# Editing a nanobody against a Lachnospiraceae Hpt domain

A leucine on a loop, flanked by a phenylalanine and an aspartate, marked this site on an Hpt domain-containing protein from unclassified Lachnospiraceae. The binder was a nanobody, numbered here sequentially along its chain. All structures and effects were computed, with none measured by experiment.

Target sequence: MDLQTKMRLERLGMDVPSTLARFLDNEKMLIKFLKKFEADDNMVKLTAAIKGGDVKTAFEAAHVLKGISANLSLGNLNTLISEQTELLRKEHLTQAGKMLPEVQEAYDEAKQIISILKV

Starting nanobody: EVQLVESGGGLVQAGESLRLSCAASGSISDTYHMGWYRQPPGKQREGVAAILMDILEIYAESVKGRFAISKANAKNTVYLQMNSLRPEDTAVYYCKVIQKKVPYWGQGTQVTVSS

Co-folded model of the target and the binder:
């Protein structure tokens, strides 16, 4: 893995050596799975559900993003979405809604960085 | 400390199947990252399949559709079902577990596929 790619992934909060080890020490495989994140629509669902007061739908979308970010080692997003998921589990919708700007920012950064990675 | 024991290797003809097993013992609390590697004769060890958090299955392109990884958590055992074997699948197959960022390797089991 070249230095530029490693630094881009580290910006997302990834521990690159441990993440590569989980993906069979295969950079192309890791990038392939990261590229699948580009098709994610759970952030749109999460935002709409919170704004519409639908705690159950919001929790389901957040829970999916938590799993995806954990599997892909998107540490910055995973930290924020994990906290938001617990607020939604407890039906603390107003507190979860206050986190949306931070969660959206981490999500957008992940999408942007991933979009410029070469497979 | 974790100890891994592979089994199920052997000599088979092309097109046949084998099932490898990897039994983990010792201080196992949570093994989300288990995988299979292989070392073909005269080549570097390469990743074959992994299972992350008991959910996400990862395969090398050369084995996708032919090999299947699975896990039996009650037995701390990971399996590799190898179907439609080819001579190029001939290798020593190794089990790997990553726990708390520390890798553990098995001793390896020989798989030989004759034409």
């Amino acid at each position: 893995m070249d230095l530029q790619t490693k630094m881009r992934l580290e910006r997302l909060g990834m521990d690159v050596p441990s993440t590569l080890a989980r993906f069979l020490d295969n950079e192309k495989m890791l990038i392939k799975f990261l590229k699948k994140f580009e098709a994610d629509d759970n952030m749109v669902k999460l935002t709409a559900a919170i704004k519409g007061g639908d705690v159950k739908t919001a929790f389901e979308a957040a829970h999916v993003l938590k799993g995806i970010s954990a599997n892909l080692s998107l540490g910055n997003l995973n930290t924020l979405i994990s906290e938001q998921t617990e607020l939604l589990r407890k039906e603390h919708l107003t507190q979860a809604g206050k986190m949306l700007p931070e969660v959206q920012e981490a999500y957008d950064e992940a999408k942007q960085i991933i979009s410029i990675l070469k497979v | 400390e974790v100890q891994l024991v592979e089994s199920g290797g052997g000599l088979v003809q092309a097109g046949e199947s084998l099932r490898l097993s990897c039994a983990a013992s010792g201080s196992i609390s949570d093994t989300y990252h288990m995988g299979w590697y292989r070392q073909p004769p005269g080549k570097q060890r390469e990743g074959v399949a992994a299972i992350l958090m008991d959910i996400l299955e990862i395969y090398a392109e050369s084995v996708k559709g032919r090999f299947a990884i699975s896990k039996a958590n009650a037995k701390n055992t990971v399996y590799l079902q190898m179907n439609s074997l080819r001579p190029e699948d001939t290798a020593v197959y190794y089990c790997k577990v990553i726990q708390k960022k520390v890798p553990y390797w098995g001793q390896g089991t020989q798989v030989t596929v004759s034409s």

In the starting model, the binder's CDR2 residues Leu52, Leu56 and Ile58 covered a largely hydrophobic patch that included target Phe23, Leu24, Met29 and Phe33. In CDR3, Lys96 and Lys101 formed salt bridges with target Asp25 and Asp15, respectively. This design was the first lead.

## Round 1: A50V, L52M, L56P

Variant A50V/L52M/L56P behaved as a compromised binder in the prediction. It had no reliable pose. In the current lead, these CDR2 residues lay against target Leu24, Phe23 and Phe33, respectively, so reshaping all three may have spoiled the fit.

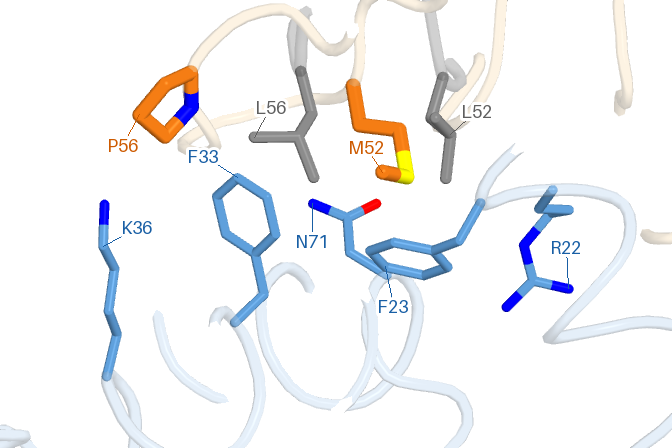
L52M and L56P near target Phe23 and Phe33, with old side chains gray, new ones orange and target residues blue. These views use one predicted model apiece and draw its polar contacts as dashes; only those that persist from model to model count as bonds in the text.

## Round 2: L52I, I58E, K96I

Against the current lead, the L52I/I58E/K96I variant lost heavily on predicted affinity. Its placement was uncertain. Glutamate brought charge to a position surrounded by hydrophobic target residues, while Ile96 could not replace the salt bridge to target Asp25.

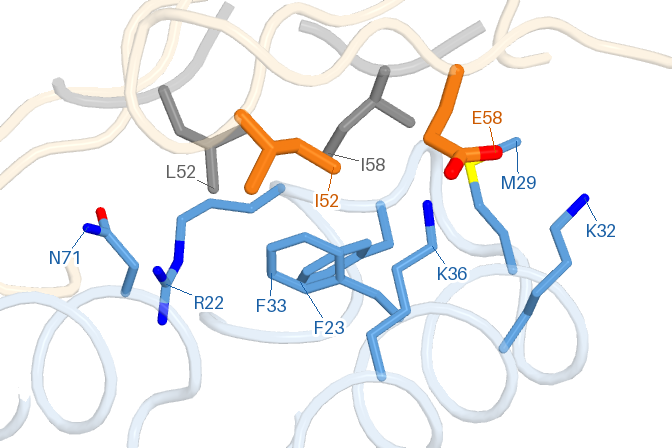
I58E and L52I near target Phe23, Met29 and Phe33.

## Round 3: I58K, Y59H, K96R

Carrying I58K, Y59H and K96R, the binder was expected to attach much less firmly. No dependable pose emerged. Tyr59 had only grazed target Met29, and Arg96 kept its positive charge, making lysine in the hydrophobic patch the likeliest problem.

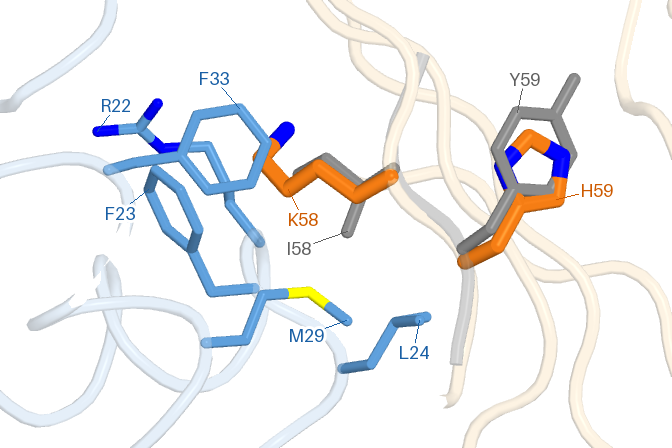
I58K and Y59H near target Phe23, Leu24 and Met29.

## Round 4: L52A, L56E, Y59N

Variant L52A/L56E/Y59N was modelled as a poorer binder. It could not be placed with confidence. Alanine offered less surface to target Arg22 and Phe23, and glutamate was probably a poor partner for the ring of target Phe33.

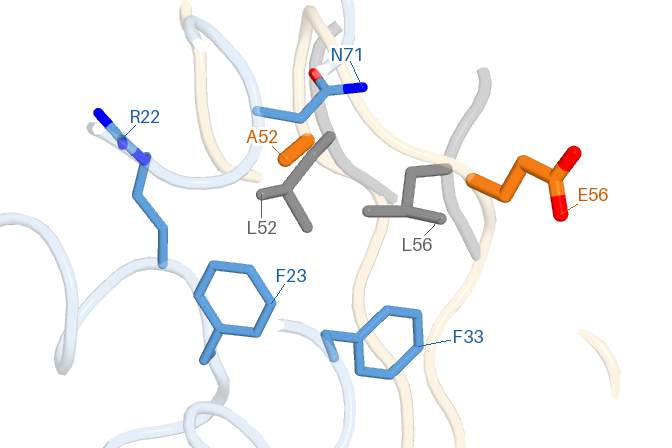
L52A and L56E, laid onto the earlier pose, near target Arg22, Phe23 and Phe33.

## Round 5: H33N, L52Y, K101A

The H33N/L52Y/K101A variant fell far behind the current lead on computed affinity. Its pose was unresolved. His33 in CDR1 and Leu52 had both rested on target Arg22. Tyrosine may have crowded that spot, while Ala101 gave up the charge that paired with target Asp15.

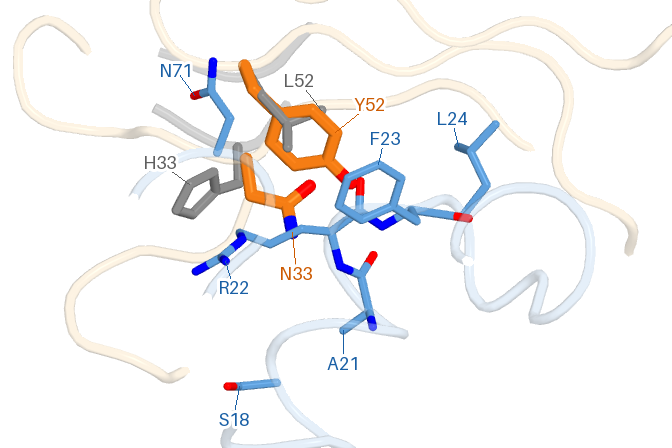
L52Y and H33N, laid onto the earlier pose, near target Arg22 and Phe23.

## Round 6: M53F, D54Y

With M53F and D54Y, the binder was predicted to attach more firmly, and it became the current lead. Asp54 had lacked a steady partner, whereas Tyr54 lay against target Gly67, Ala70 and Asn71, hydrogen-bonding to Asn71 through the backbone. Small helix residues leave room for a flat ring, which plausibly explained the gain, although the edits were not separated. Phe53, like the methionine, only brushed target Asn71.

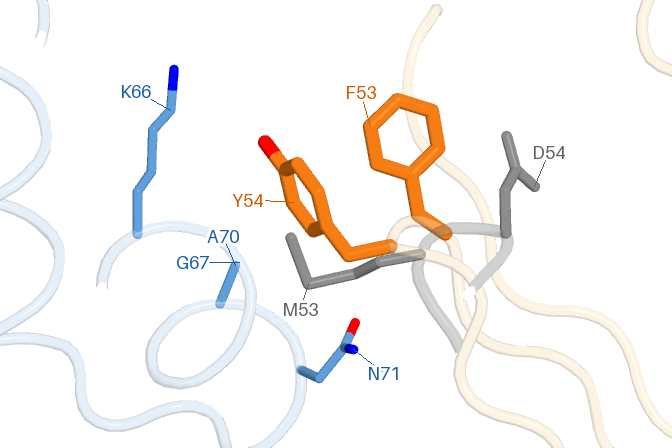
D54Y and M53F, with the old binder laid onto the new pose, near target Gly67, Ala70 and Asn71.

## Round 7: F53T, Y54Q, Y59L

Variant F53T/Y54Q/Y59L behaved as a weaker binder in the model. Gln54 kept none of the tyrosine's steady contacts, while positions 53 and 59 stayed marginal. This supported the value of a ring against the target helix.

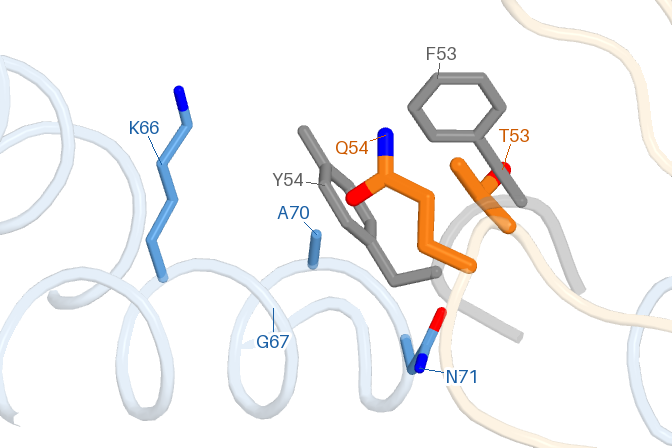
Y54Q and F53T near target Gly67, Ala70 and Asn71.

## Round 8: H33T

Against the current lead, the H33T variant roughly tied on predicted affinity, and it was not kept. Threonine still touched target Arg22 but lacked the hydrogen bond that histidine made in this lead. Phe53 gained contacts with target Arg22 and Asn71 as Tyr54 let go of Asn71, so gains and losses may have cancelled.

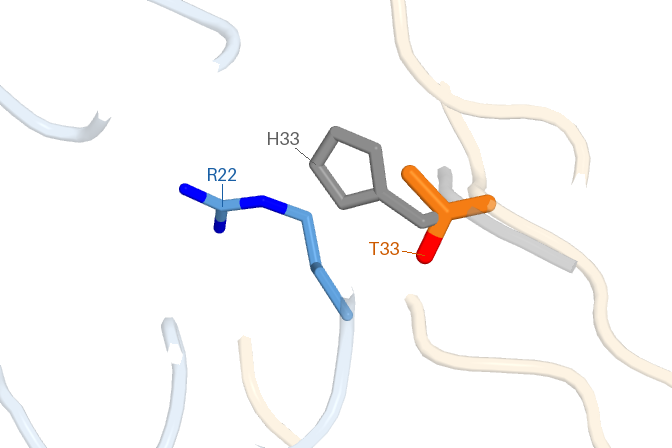
H33T beside target Arg22.

## Round 9: L52E, E57M, K101L

Carrying L52E, E57M and K101L, the binder was expected to hold far less firmly. It found no trustworthy pose. Glu57 had been peripheral, so the likelier costs were a charge beside target Phe23 and removal of the lysine that paired with target Asp15.

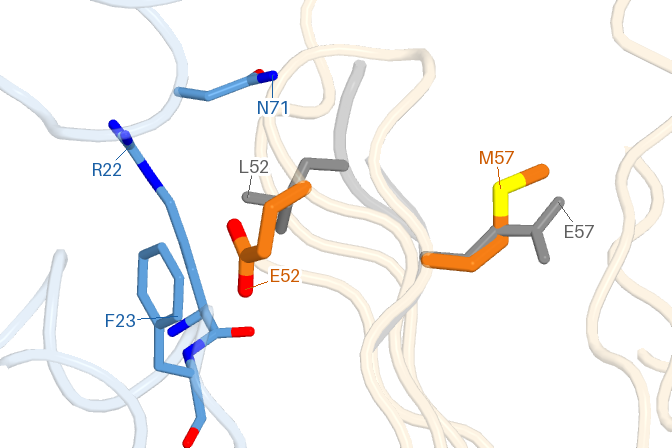
L52E and E57M, laid onto the earlier pose, near target Arg22, Phe23 and Asn71.

## Round 10: L56F, I58V

Variant L56F/I58V was computed to be a severely compromised binder. Val58 kept the isoleucine's partners, but Phe56 traded target Phe23 for Leu72 and the pose shifted. In the binder, Tyr37 lost its hydrogen bond to target Asp25, and Ala50 left target Leu24. Shape evidently mattered even between hydrophobic side chains.

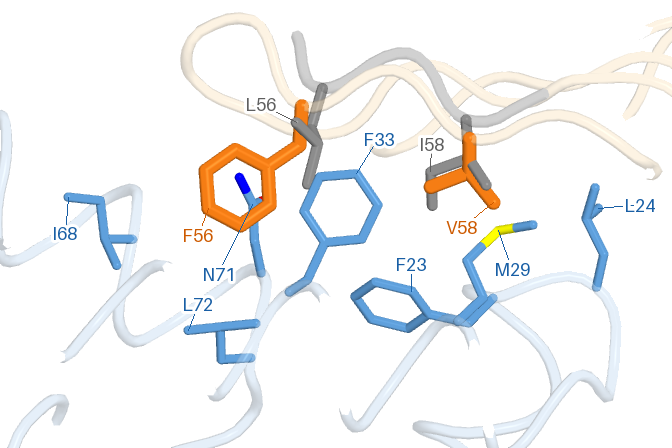
I58V and L56F near target Phe23, Phe33 and Leu72.

## Round 11: F53L, I98F

Against the current lead, the F53L/I98F variant lost on modelled affinity. Phe98 reached target Ser18 as well as Ala21, and Leu53 took over the backbone hydrogen bond to target Asn71. However, Tyr54 slipped off Asn71 and Leu56 off target Phe23. Similar losses accompanied the tie in round 8, so contacts did not fully explain the decline.

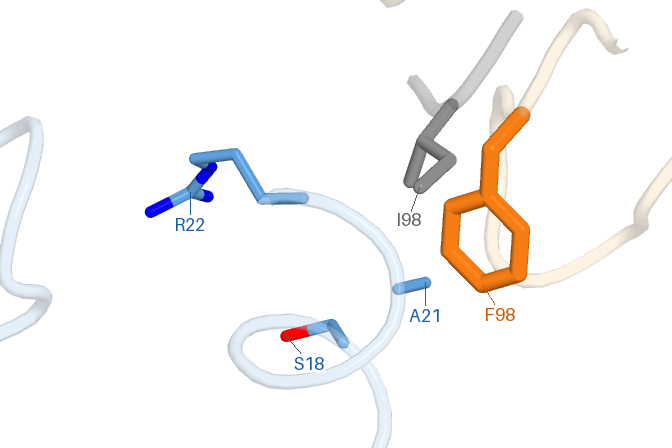
I98F near target Ser18, Ala21 and Arg22.

## Round 12: A50P, L56Y, I58Y

With A50P, L56Y and I58Y, predicted attachment was much looser. No credible pose was found. Two tyrosines may have overfilled the space around target Phe33, and proline could have distorted the binder strand facing target Leu24.

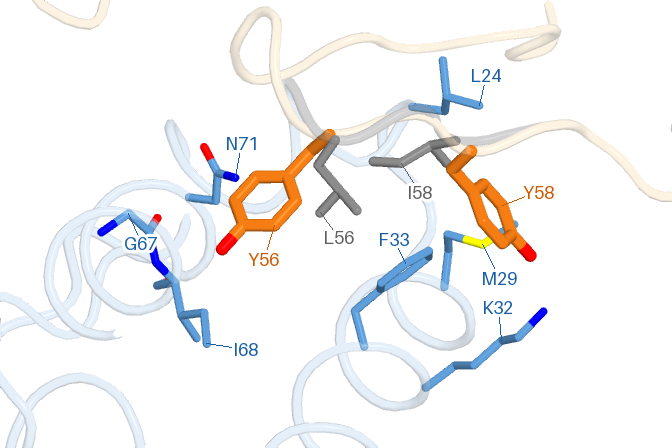
I58Y and L56Y, laid onto the earlier pose, near target Leu24, Met29 and Phe33.

## Round 13: I55N, Y59A, K96R

Variant I55N/Y59A/K96R behaved as an improved binder in the prediction, and it became the current lead. Arg96 exchanged the salt bridge with target Asp25 for a hydrogen bond to the backbone of target Ala21, a reach suited to its long side chain. Positions 55 and 59 still made little or no contact.

Elsewhere, Phe53 took over target Ala70 and the Asn71 hydrogen bond from Tyr54, and His33 lost its hydrogen bond to target Arg22. No single edit could be credited, but the result suggested that K96R had not been the main trouble in round 3.

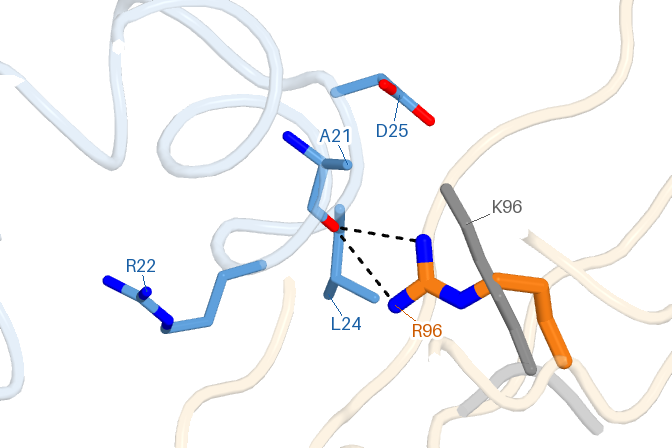
K96R near target Ala21 and Asp25.

## Round 14: L52I, F53Y, I58N

The L52I/F53Y/I58N variant lost to the current lead by a wide margin on computed affinity. Its binding position was unclear. Polar asparagine probably suited target Phe23 and Phe33 poorly, though the branching of Ile52 or the hydroxyl of Tyr53 could have contributed.

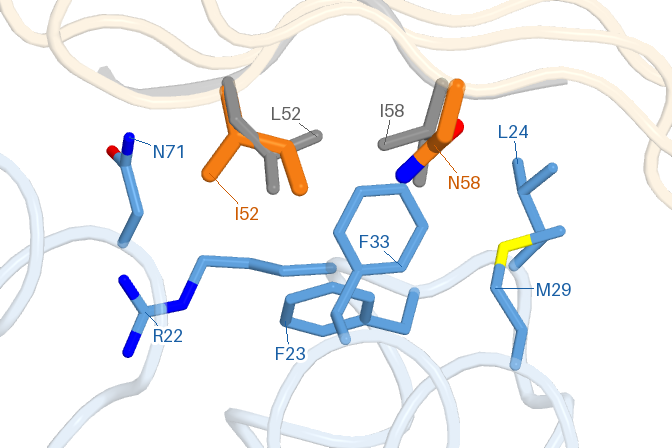
I58N and L52I near target Phe23, Leu24 and Phe33.

## Round 15: H33T

Carrying H33T, the binder was predicted to attach more firmly, and it became the current lead. Thr33 stayed against target Arg22, and Phe53 gained contact there too. Unlike in round 8, histidine had no hydrogen bond left to lose, which may explain why the same edit now helped.

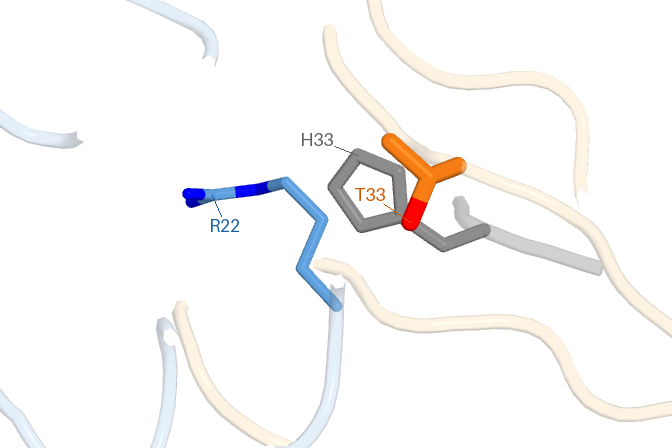
H33T next to target Arg22.

## Round 16: F53Y, A59S, I98G

Variant F53Y/A59S/I98G was modelled as a compromised binder. Tyr53 preserved the phenylalanine's contacts and Ser59 stayed peripheral. Gly98, lacking a side chain, left target Ala21, and Arg96 lost its hydrogen bond there, pointing to CDR3 as the probable cause.

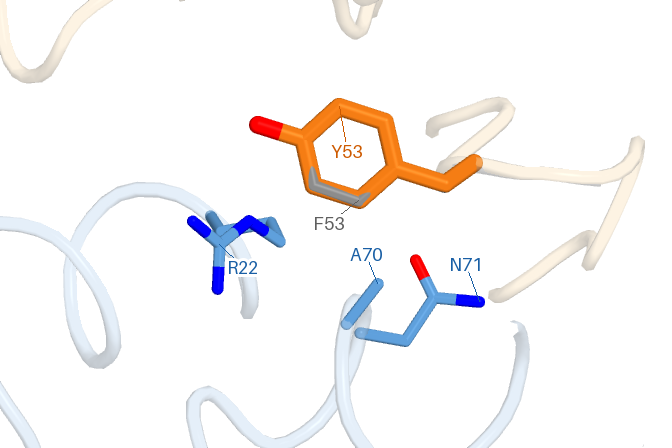
F53Y near target Arg22, Ala70 and Asn71.

## Round 17: A59P, I98G

Against the current lead, the A59P/I98G variant lost badly on predicted affinity. Target Ala21 again lost both binder partners, while Phe53 left target Arg22 and Lys101 left target Ser18. Pro59 only skimmed target Leu24 and Met29, but its rigid backbone may have deepened the loss.

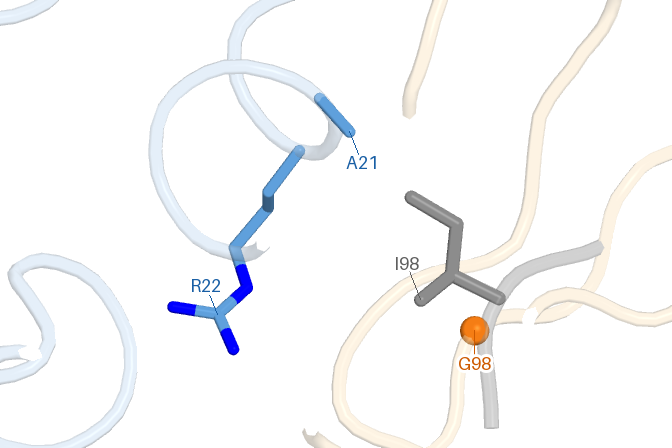
I98G near target Ala21 and Arg22.

## Round 18: T33Q, Y54S, R96I

With T33Q, Y54S and R96I, the binder was expected to attach far less firmly. Gln33 added a hydrogen bond to target Arg22, but small Ser54 could not cover target His63 and Gly67 as tyrosine had. Ile96 made no steady contact, and the Lys101 salt bridge disappeared. These losses apparently outweighed the new bond.

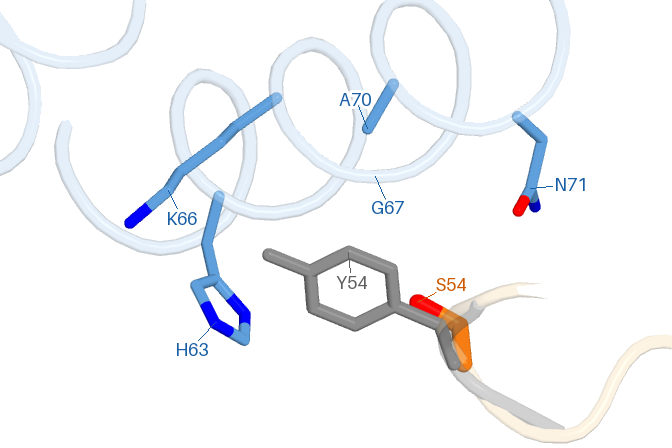
Y54S near target His63 and Gly67.

## What this target wants

The best design came from round 15 and carried H33T, M53F, D54Y, I55N, Y59A and K96R. It had a confidently modelled interface and was predicted to bind far better than the start.

Final nanobody: EVQLVESGGGLVQAGESLRLSCAASGSISDTYTMGWYRQPPGKQREGVAAILFYNLEIAAESVKGRFAISKANAKNTVYLQMNSLRPEDTAVYYCRVIQKKVPYWGQGTQVTVSS

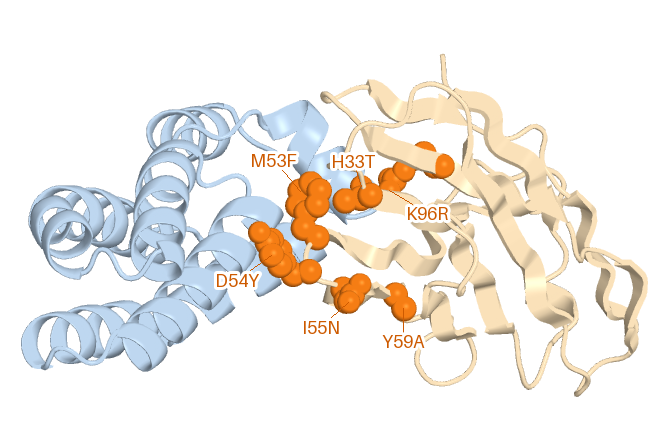
The final complex, with the target pale blue, the binder pale orange and side chains that differ from the start as orange spheres.

The predictions favored an aliphatic core of Ala50, Leu52, Leu56 and Ile58 over target Phe23, Leu24, Met29 and Phe33, with framework Tyr37 hydrogen-bonding to target Asp25. Beside it, they favored rings at binder positions 53 and 54, spanning target Arg22 and the helix from His63 to Asn71. Compact Thr33 suited target Arg22 in the later background. In CDR3, they favored Arg96 and Ile98 at target Ala21, and positive Lys101 opposite target Asp15.

The predictions argued against charged, polar or aromatic replacements in the core, loss of the ring at 54, glycine at 98 and uncharged residues at 96 or 101. Because those edits came in combinations, their individual costs remained uncertain.